What makes a minibinder better against an MBL fold metallo-hydrolase?

The target is an MBL fold metallo-hydrolase from Candidatus Bathyarchaeota archaeon, and the binder is an 88-residue minibinder. All the structures and binding outcomes below are computed, so take them as reasonable guesses from a model, not as measurements.

Target sequence: MLRYMPADLYAKCPQGGSDKIEHYVTGLQACRQCGRVWRGQNKDLKLKILYDNEALEGFRKGHGFSCLVEEKKTLFDTGGDIETLLYNMRKIMVDPGKINRIVLSHEHGDHTGGIQILDHCGHVDVYVPTPFSSRLKSRLASFPNVSLKEISGPEQICQGVLTTGELGAHVKEQSLIVETDNSITLITGCAHLAWKI

Starting binder sequence: MSKLKIVGVSFDNDDDDDDSRARLTLILKLKDDDGNEITFRVEMEIDEDGDVTVTIRRLDDSDVDFELILVFRVGGRLYIVPTERRRR

Here is the predicted structure of the unmutated complex.
Amino acid sequence: MLRYMPADLYAKCPQGGSDKIEHYVTGLQACRQCGRVWRGQNKDLKLKILYDNEALEGFRKGHGFSCLVEEKKTLFDTGGDIETLLYNMRKIMVDPGKINRIVLSHEHGDHTGGIQILDHCGHVDVYVPTPFSSRLKSRLASFPNVSLKEISGPEQICQGVLTTGELGAHVKEQSLIVETDNSITLITGCAHLAWKI
Amino acid sequence: MSKLKIVGVSFDNDDDDDDSRARLTLILKLKDDDGNEITFRVEMEIDEDGDVTVTIRRLDDSDVDFELILVFRVGGRLYIVPTERRRR
Repeated sequence: MLRYMPADLYAKCPQGGSDKIEHYVTGLQACRQCGRVWRGQNKDLKLKILYDNEALEGFRKGHGFSCLVEEKKTLFDTGGDIETLLYNMRKIMVDPGKINRIVLSHEHGDHTGGIQILDHCGHVDVYVPTPFSSRLKSRLASFPNVSLKEISGPEQICQGVLTTGELGAHVKEQSLIVETDNSITLITGCAHLAWKI
Repeated sequence: MSKLKIVGVSFDNDDDDDDSRARLTLILKLKDDDGNEITFRVEMEIDEDGDVTVTIRRLDDSDVDFELILVFRVGGRLYIVPTERRRR
């Protein structure tokens, strides 16, 4: 059950100062712009939403999704448009050169449309579900800075970051699991629910 | 080195005949370094008005105190949903 409390008690996101704050009855708060989640003491779940269908004033929006687990140097999906992704990254001072891993949830263009971000990265491991097309796998592998990794089942990507492996019947997707203290965050790309609309 | 390992993950998509609804059930089974099993059942449902219901439950009997936070998108909207702790 999703719940909302008035935002005025916790008016600003500790990451970027956004006032687009969701409040939950459990005491968690989330920035609608960057996705940072904290308990009222500004605790340590640090997600930066870099691409979303909604955006704060001064940021660009588009159909698709990308988020950065910055402390793990891991990007989850790339949105639908490289120009929008780069604009939003620059706006919040994210350096693509510090990204070590890109995890792609599934092959839809609104999640893979920003893979040209690879031109701005150093060496990067790219994790894709095994059913990705040969064409996209070959394109990713053609970047000289990319090590392509295919994922079929659950595995650890780095300390505190796991992939579920392939989930789903028709569109196989991987989701990301990030460990923090005594919690885990499950991040999905475009859960099968999006196909029902 | 992660404190947790994924030891099982499954999902089921159930779609009713009368059905502007979508329902997803995810079972996520983890083990910690001490061998404790931690199992979450996540149910997500979108009704025909686009209202989202999320239920997260622990299915295991262990006293290990872990929370699950979901970050997911439906209908172009981002949701961040924490669970209540099962034990104090």

The first variant made two changes, Ala22→Met and Asp65→Gln, and its predicted affinity was about level with the starting design, which stayed the running best. Binder residue 22 is on strand 2, where Ala22 touched the target's Lys196. Met22 kept that contact and added the target's Trp195. Residue 65, in a loop, was only marginally in contact with the target's Asn182 before and after. The longer side chain at 22 probably bought little because binder Asp15 lost its own contact with Lys196.

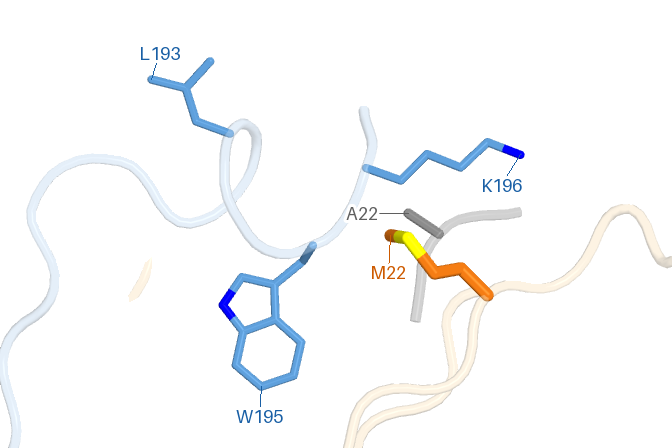
Close-up of Ala22→Met, old side chain gray and new one orange, with the target's Leu193, Trp195 and Lys196 in blue. Dashes in these pictures mark polar contacts in a single prediction; a bond that most other predictions lack is treated as absent in the text.

The next variant combined Ile46→Val on strand 3 with Arg73→Lys on strand 5, and it outperformed the running best in silico, so both changes were carried forward. Ile46 had rested against the target's Leu193, while Val46 made only slight contact with Ile197. Lys73 did everything Arg73 had done: a salt bridge with the target's Asp52, hydrogen bonds to Asn53 and to the backbone of Gly64, and packing against Phe65. A positive charge beside Asp52 suits this spot in either form. The pose moved a little, and the contacts don't show which change helped.

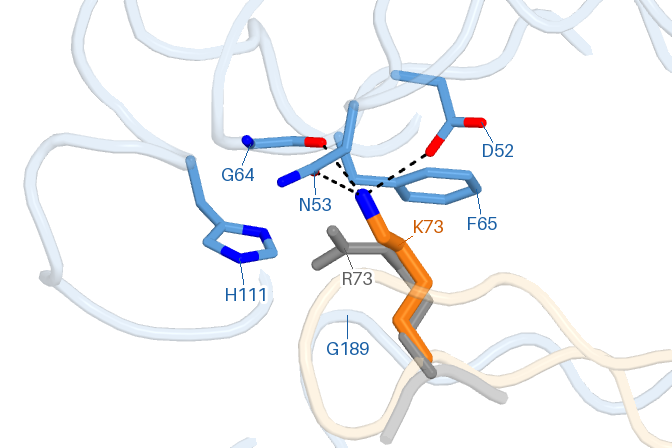
Close-up of Arg73→Lys, with the target's Asp52, Asn53, Gly64, Phe65, His111 and Gly189.

Lys31→Arg and Val71→Ile came next, and computed binding stayed about where it was, so neither was kept. Residue 31, on strand 2, had no steady contact with the target in either form. Val71, on strand 5, pairs backbone to backbone with the target's Leu186 and Thr188 and packs on Ile187. Ile71 kept all of that and also reached Thr185. Swapping one greasy side chain for a slightly larger one probably changed too little to matter.

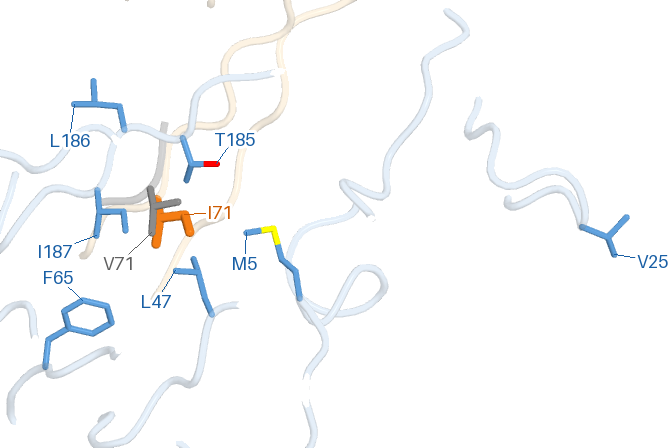
Close-up of Val71→Ile, with the target's Met5, Val25, Leu47, Phe65, Thr185, Leu186 and Ile187.

Another variant carried Phe66→Arg and Ile69→Thr, and its predicted affinity was again much the same as the running best, which did not change. Phe66, in the loop before strand 5, had packed against the target's Asn182 and Ser183. Arg66 instead formed a salt bridge with the target's Glu179 and a hydrogen bond to the backbone of Asp181. Thr69, on strand 5, kept the backbone pairing with Ile184 and Leu186 and the contact with Thr185. The new charge pairing looks favorable, so the contacts don't explain why there was no gain.

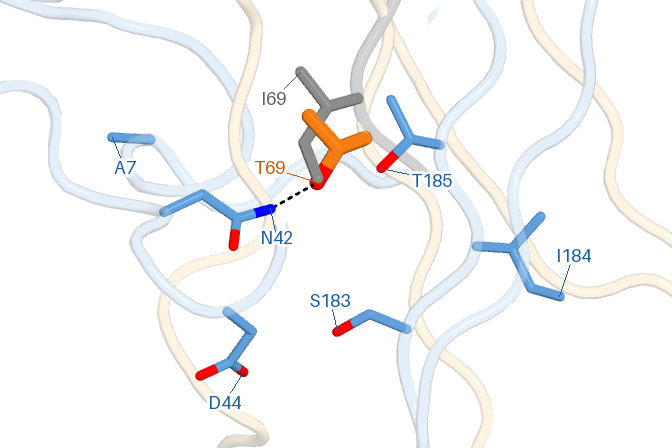
Close-up of Ile69→Thr, with the target's Ala7, Asn42, Asp44, Ser183, Ile184 and Thr185.

Glu67→Ser and Ile69→Ser were then tried together, and predicted binding was neither clearly stronger nor weaker, so the running best stood. Both residues kept their backbone pairing with the target, residue 67 with Asn182 and Ile184, residue 69 with Ile184 and Leu186. Ser67 lost the packing on Ser183 that Glu67 had. Ser69 gained hydrogen bonds to Thr185 and to the backbone of Ile184, in place of greasy packing on Thr185. Those gains may have been offset by binder Phe40 losing its contact with Ile184.

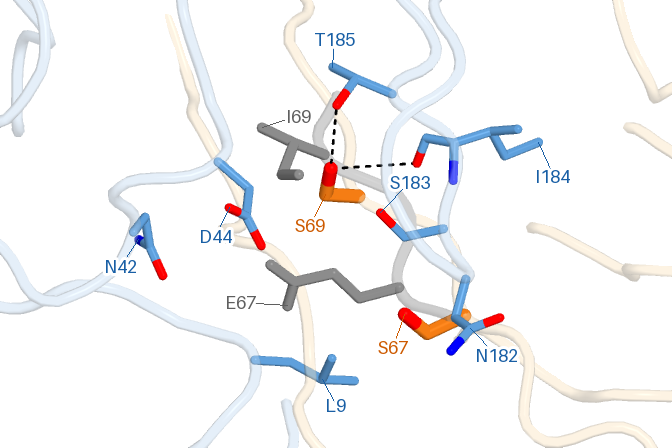
Close-up of Glu67→Ser and Ile69→Ser, with the target's Leu9, Asn42, Asp44, Asn182, Ser183, Ile184 and Thr185.

The following variant held three changes, Leu28→Phe, Ile69→Thr and Lys73→His, and its predicted affinity fell sharply, so none was kept. Phe28, on strand 2, still packed on the target's Ile177 and also reached Leu186. Thr69 kept its backbone pairing but lost its contact with Thr185. His73 held hydrogen bonds to Asp52 and Asn53 and packing on Phe65, but no longer had the salt bridge or the bond to Gly64. Histidine is mostly neutral at ordinary pH, so the weaker answer to Asp52 is a plausible contributor, though the trio was never separated.

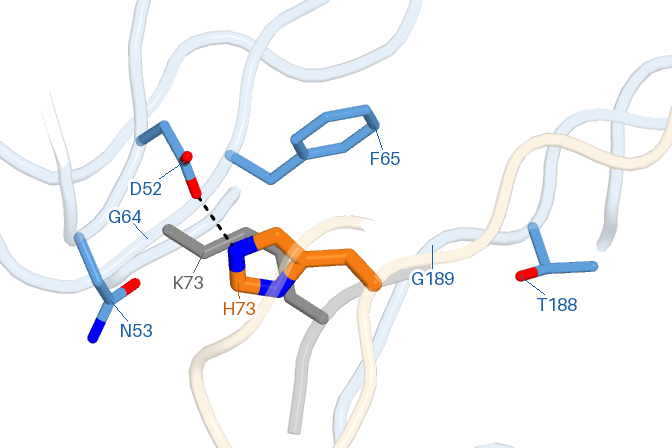
Close-up of Lys73→His, with the target's Asp52, Asn53, Gly64, Phe65, Thr188 and Gly189.

Leu24→Glu, Glu67→Pro and Ile69→Thr made up the next variant, and predicted affinity increased, making it the new running best. Glu24, on strand 2, still lay against the target's Leu193, as Leu24 had. Pro67 kept its packing on Ser183 and its backbone bond with Ile184 but gave up the one with Asn182, as expected for a residue with no backbone NH. Thr69 kept its pairing and its contact with Thr185. The pose shifted, and binder Asp51 picked up a salt bridge with the target's Arg3. That new charge pair may have helped, but the gain can't be pinned on any one change.

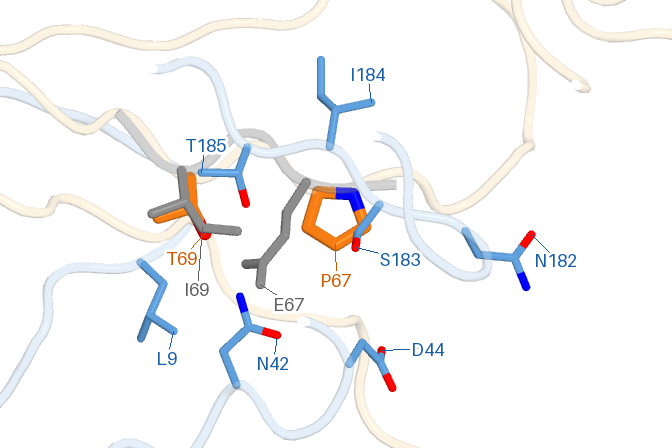
Close-up of Glu67→Pro and Ile69→Thr, with the target's Leu9, Asn42, Asp44, Asn182, Ser183, Ile184 and Thr185.

A variant with Glu24→Leu and Phe40→Gln underperformed the running best in silico by a wide margin and was dropped. Leu24, a return to the starting residue, packed on the target's Leu193 just as Glu24 did. Phe40, on strand 3, had packed on the target's Ile184, and Gln40 had no steady contact at all. Trading an aromatic side chain for a polar one beside an isoleucine is a likely part of the loss. Binder Lys3 and Leu4 also lost contacts with Glu179 as the pose shifted.

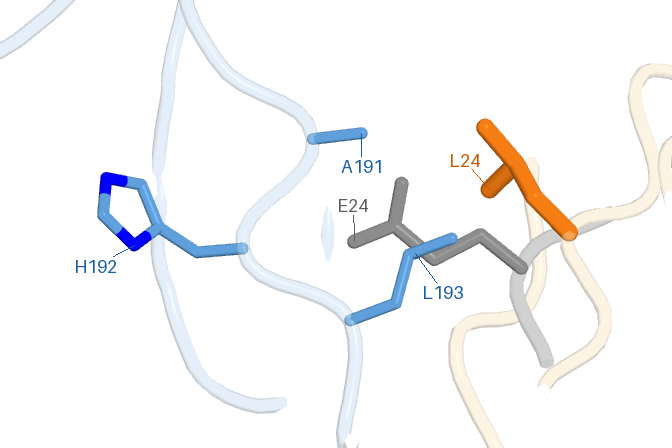
Close-up of Glu24→Leu, with the target's Ala191, His192 and Leu193.

Val46→Trp, Phe72→Asn and Ile80→Asn were changed together, and computed binding went down a great deal, leaving the running best in place. Val46 had by then settled against the target's Leu193, whereas Trp46 packed on Val171 and Glu173. Phe72, on strand 5, had touched Thr188, while Asn72 lay against Leu193. Ile80, on strand 6, had packed on His23, and Asn80 made only fleeting contact with Leu9. The binder ended up in a different pose, perhaps because a bulky group went in at 46 while two greasy ones were lost.

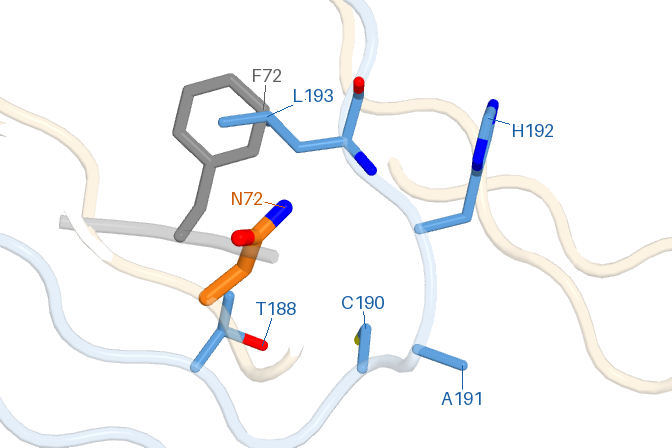
Close-up of Phe72→Asn, with the target's Thr188, Cys190, Ala191, His192 and Leu193.

The next variant brought Lys3→Leu, Val46→Asn and Thr69→Arg, and predicted binding was far weaker, so the running best was kept. Residue 3, in the N-terminal loop, lost its backbone hydrogen bond to the target's Glu179 and packed on Gln159 instead. Asn46 was left with marginal contact with Leu193 and Ala194. Arg69 kept the strand pairing and the Thr185 contact, and added a hydrogen bond to Thr185. A polar Asn facing Leu193 is a poor match and may account for some of the drop.

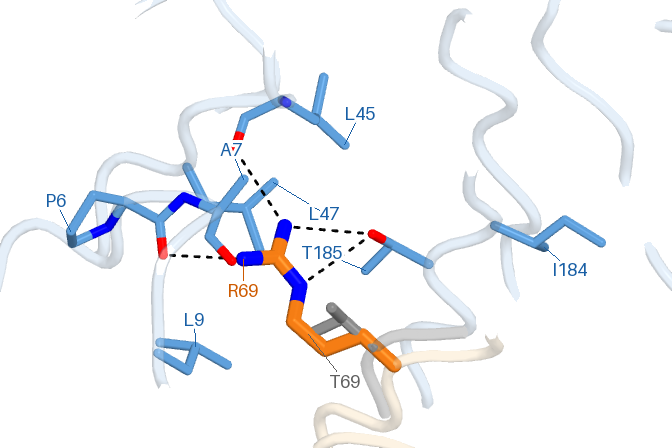
Close-up of Thr69→Arg, with the target's Pro6, Ala7, Leu9, Leu45, Leu47, Ile184 and Thr185.

Phe66→Arg returned, this time with Phe72→Ala, and predicted affinity rose, so this pair became the new running best. Phe66 had packed on the target's Asn182, Ser183 and Ile184. Arg66 made a salt bridge with Glu179 and a hydrogen bond to the backbone of Thr180, and still packed on Asn182. Ala72 barely met Thr188 and Cys190, where Phe72 had packed on Thr188. Opposite charges at 66 and Glu179 fit the gain, but the same Arg gave no clear benefit in its earlier pairing, so the credit stays shared.

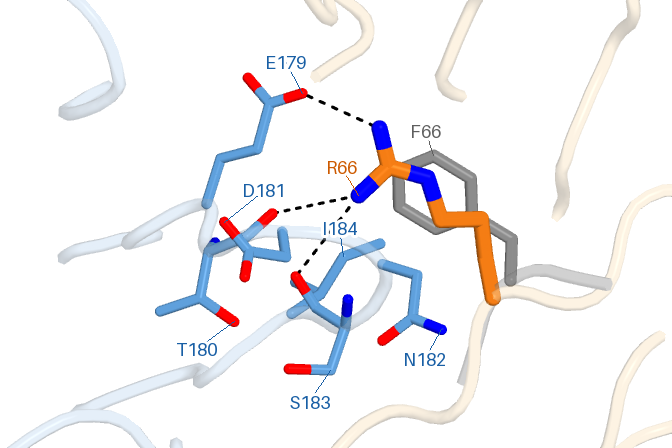
Close-up of Phe66→Arg, with the target's Glu179, Thr180, Asp181, Asn182, Ser183 and Ile184.

Leu4→Glu and Leu68→Ala followed, and this variant was predicted to bind much more weakly, so neither change stayed. Leu4, in the N-terminal loop, had packed on the target's Glu179 and Ile184 and made a backbone hydrogen bond to Glu179. Glu4 kept only a trace of contact with Glu179. Leu68, on strand 5, had packed on Leu186, and the smaller Ala68 touched Ile184 instead. Putting a negative charge next to Glu179 probably hurt, though losing bulk at 68 may have too.

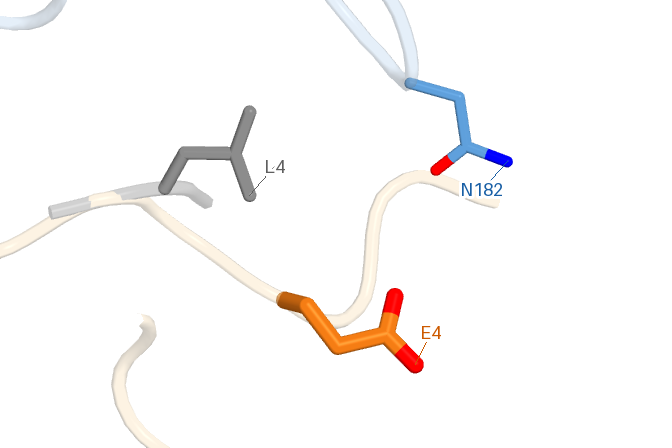
Close-up of Leu4→Glu, with the old binder laid onto the new pose, and the target's Asn182.

Glu48→Lys, Ile56→Ala and Ile80→Val were tested as a set, and predicted affinity held about steady, with the running best unchanged. Residues 48, in a loop, and 56, on strand 4, had no steady contact with the target in either form. Ile80 had only grazed Tyr24 and Val37, and Val80 lost even that. With so little contact at stake, a flat result is unsurprising.

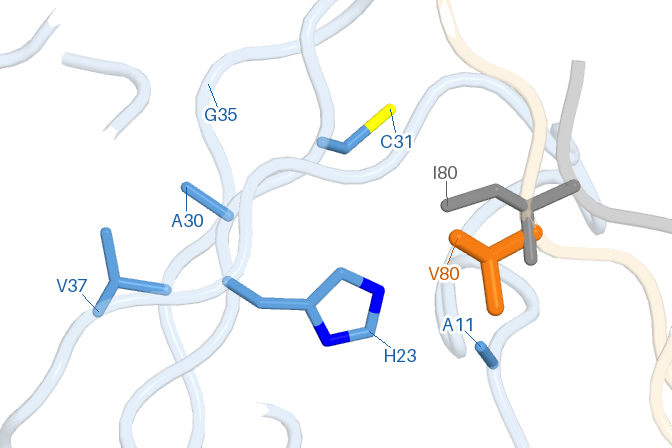
Close-up of Ile80→Val, with the target's Ala11, His23, Ala30, Cys31, Gly35 and Val37.

Asp65→Gly, Pro67→Ala and Leu68→Val came as a trio, and predicted affinity decreased heavily, so all three were left out. Gly65 lost the faint touch Asp65 had on the target's Asn182. Ala67 regained backbone pairing with Asn182 and kept it with Ile184, but lost the packing on Ser183. Val68 only skimmed Ile184, where Leu68 had packed on Leu186. The shorter side chain at 68 may be part of the reason.

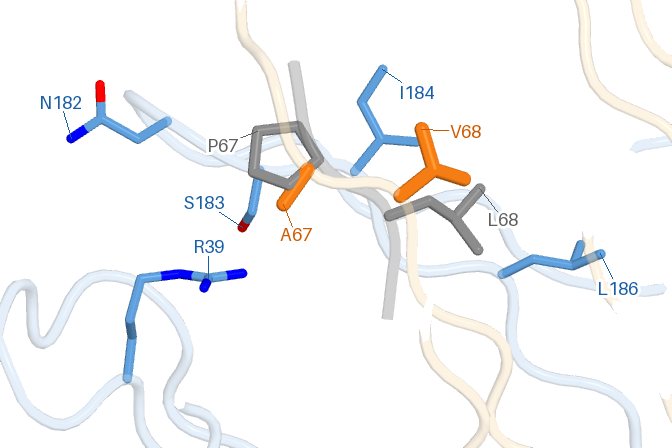
Close-up of Pro67→Ala and Leu68→Val, with the target's Arg39, Asn182, Ser183, Ile184 and Leu186.

The last variant made Leu4→Met, Glu24→Leu and Thr69→Val, and computed binding was essentially unchanged, so the running best remained. Met4 kept the backbone bond to the target's Glu179 and the packing there, but not the contact with Ile184. Leu24 still packed on Leu193 and removed a negative charge sitting near the target's Glu173. Val69 kept its strand pairing and added Met5 and Leu9. These are mild swaps, and gains and losses may simply have cancelled.

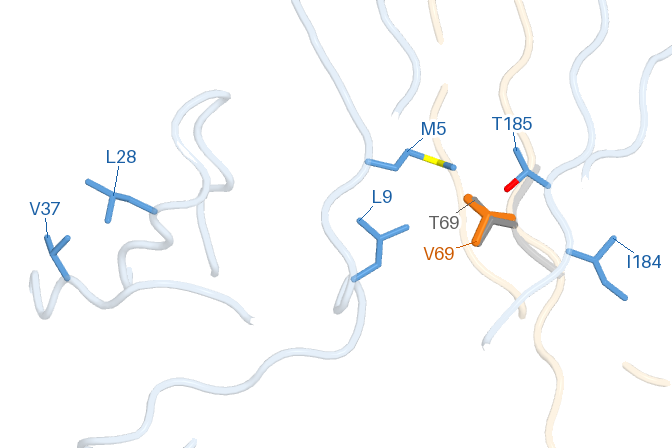
Close-up of Thr69→Val, with the target's Met5, Leu9, Leu28, Val37, Ile184 and Thr185.

The overall best is therefore the variant that brought in Arg66 and Ala72, on top of Val46, Lys73, Glu24, Pro67 and Thr69. Its predicted binding is far stronger than that of the starting design.

Final binder sequence: MSKLKIVGVSFDNDDDDDDSRARETLILKLKDDDGNEITFRVEMEVDEDGDVTVTIRRLDDSDVDRPLTLVAKVGGRLYIVPTERRRR

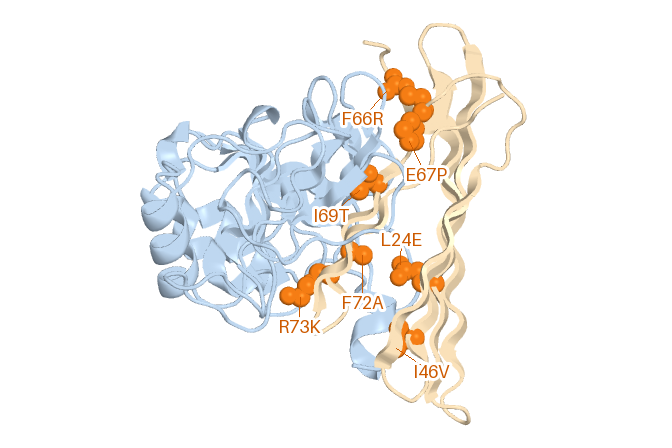
The whole final complex, target pale blue and binder pale orange, with the side chains that differ from the start as orange spheres.

So what does this target seem to want? The predictions favor a binder strand, residues 67 to 73, paired backbone to backbone with the target's 184 to 188 stretch. At 73, keep a positive charge for Asp52: Arg and Lys both held the salt bridge, and His came with a steep loss. At 66, Arg can reach Glu179, though it was part of one gain and one flat result. Around these, keep greasy side chains: Leu or Met at 4, Phe at 40, Leu at 68 and a compact Val at 46, since the variants with Glu4, Gln40, Ala68 or Val68, and Trp46 or Asn46 all fell far behind. Each of those had company, so treat them as strong suspects, not proven culprits. Position 69 looks tolerant, as Ile, Thr, Ser and Val all kept the pairing without a clear penalty of their own, and 24 accepted both Leu and Glu. Avoid adding negative charge near Glu179, or polar groups where the binder meets Ile184 and Leu193, and don't expect much from positions that never touch the target.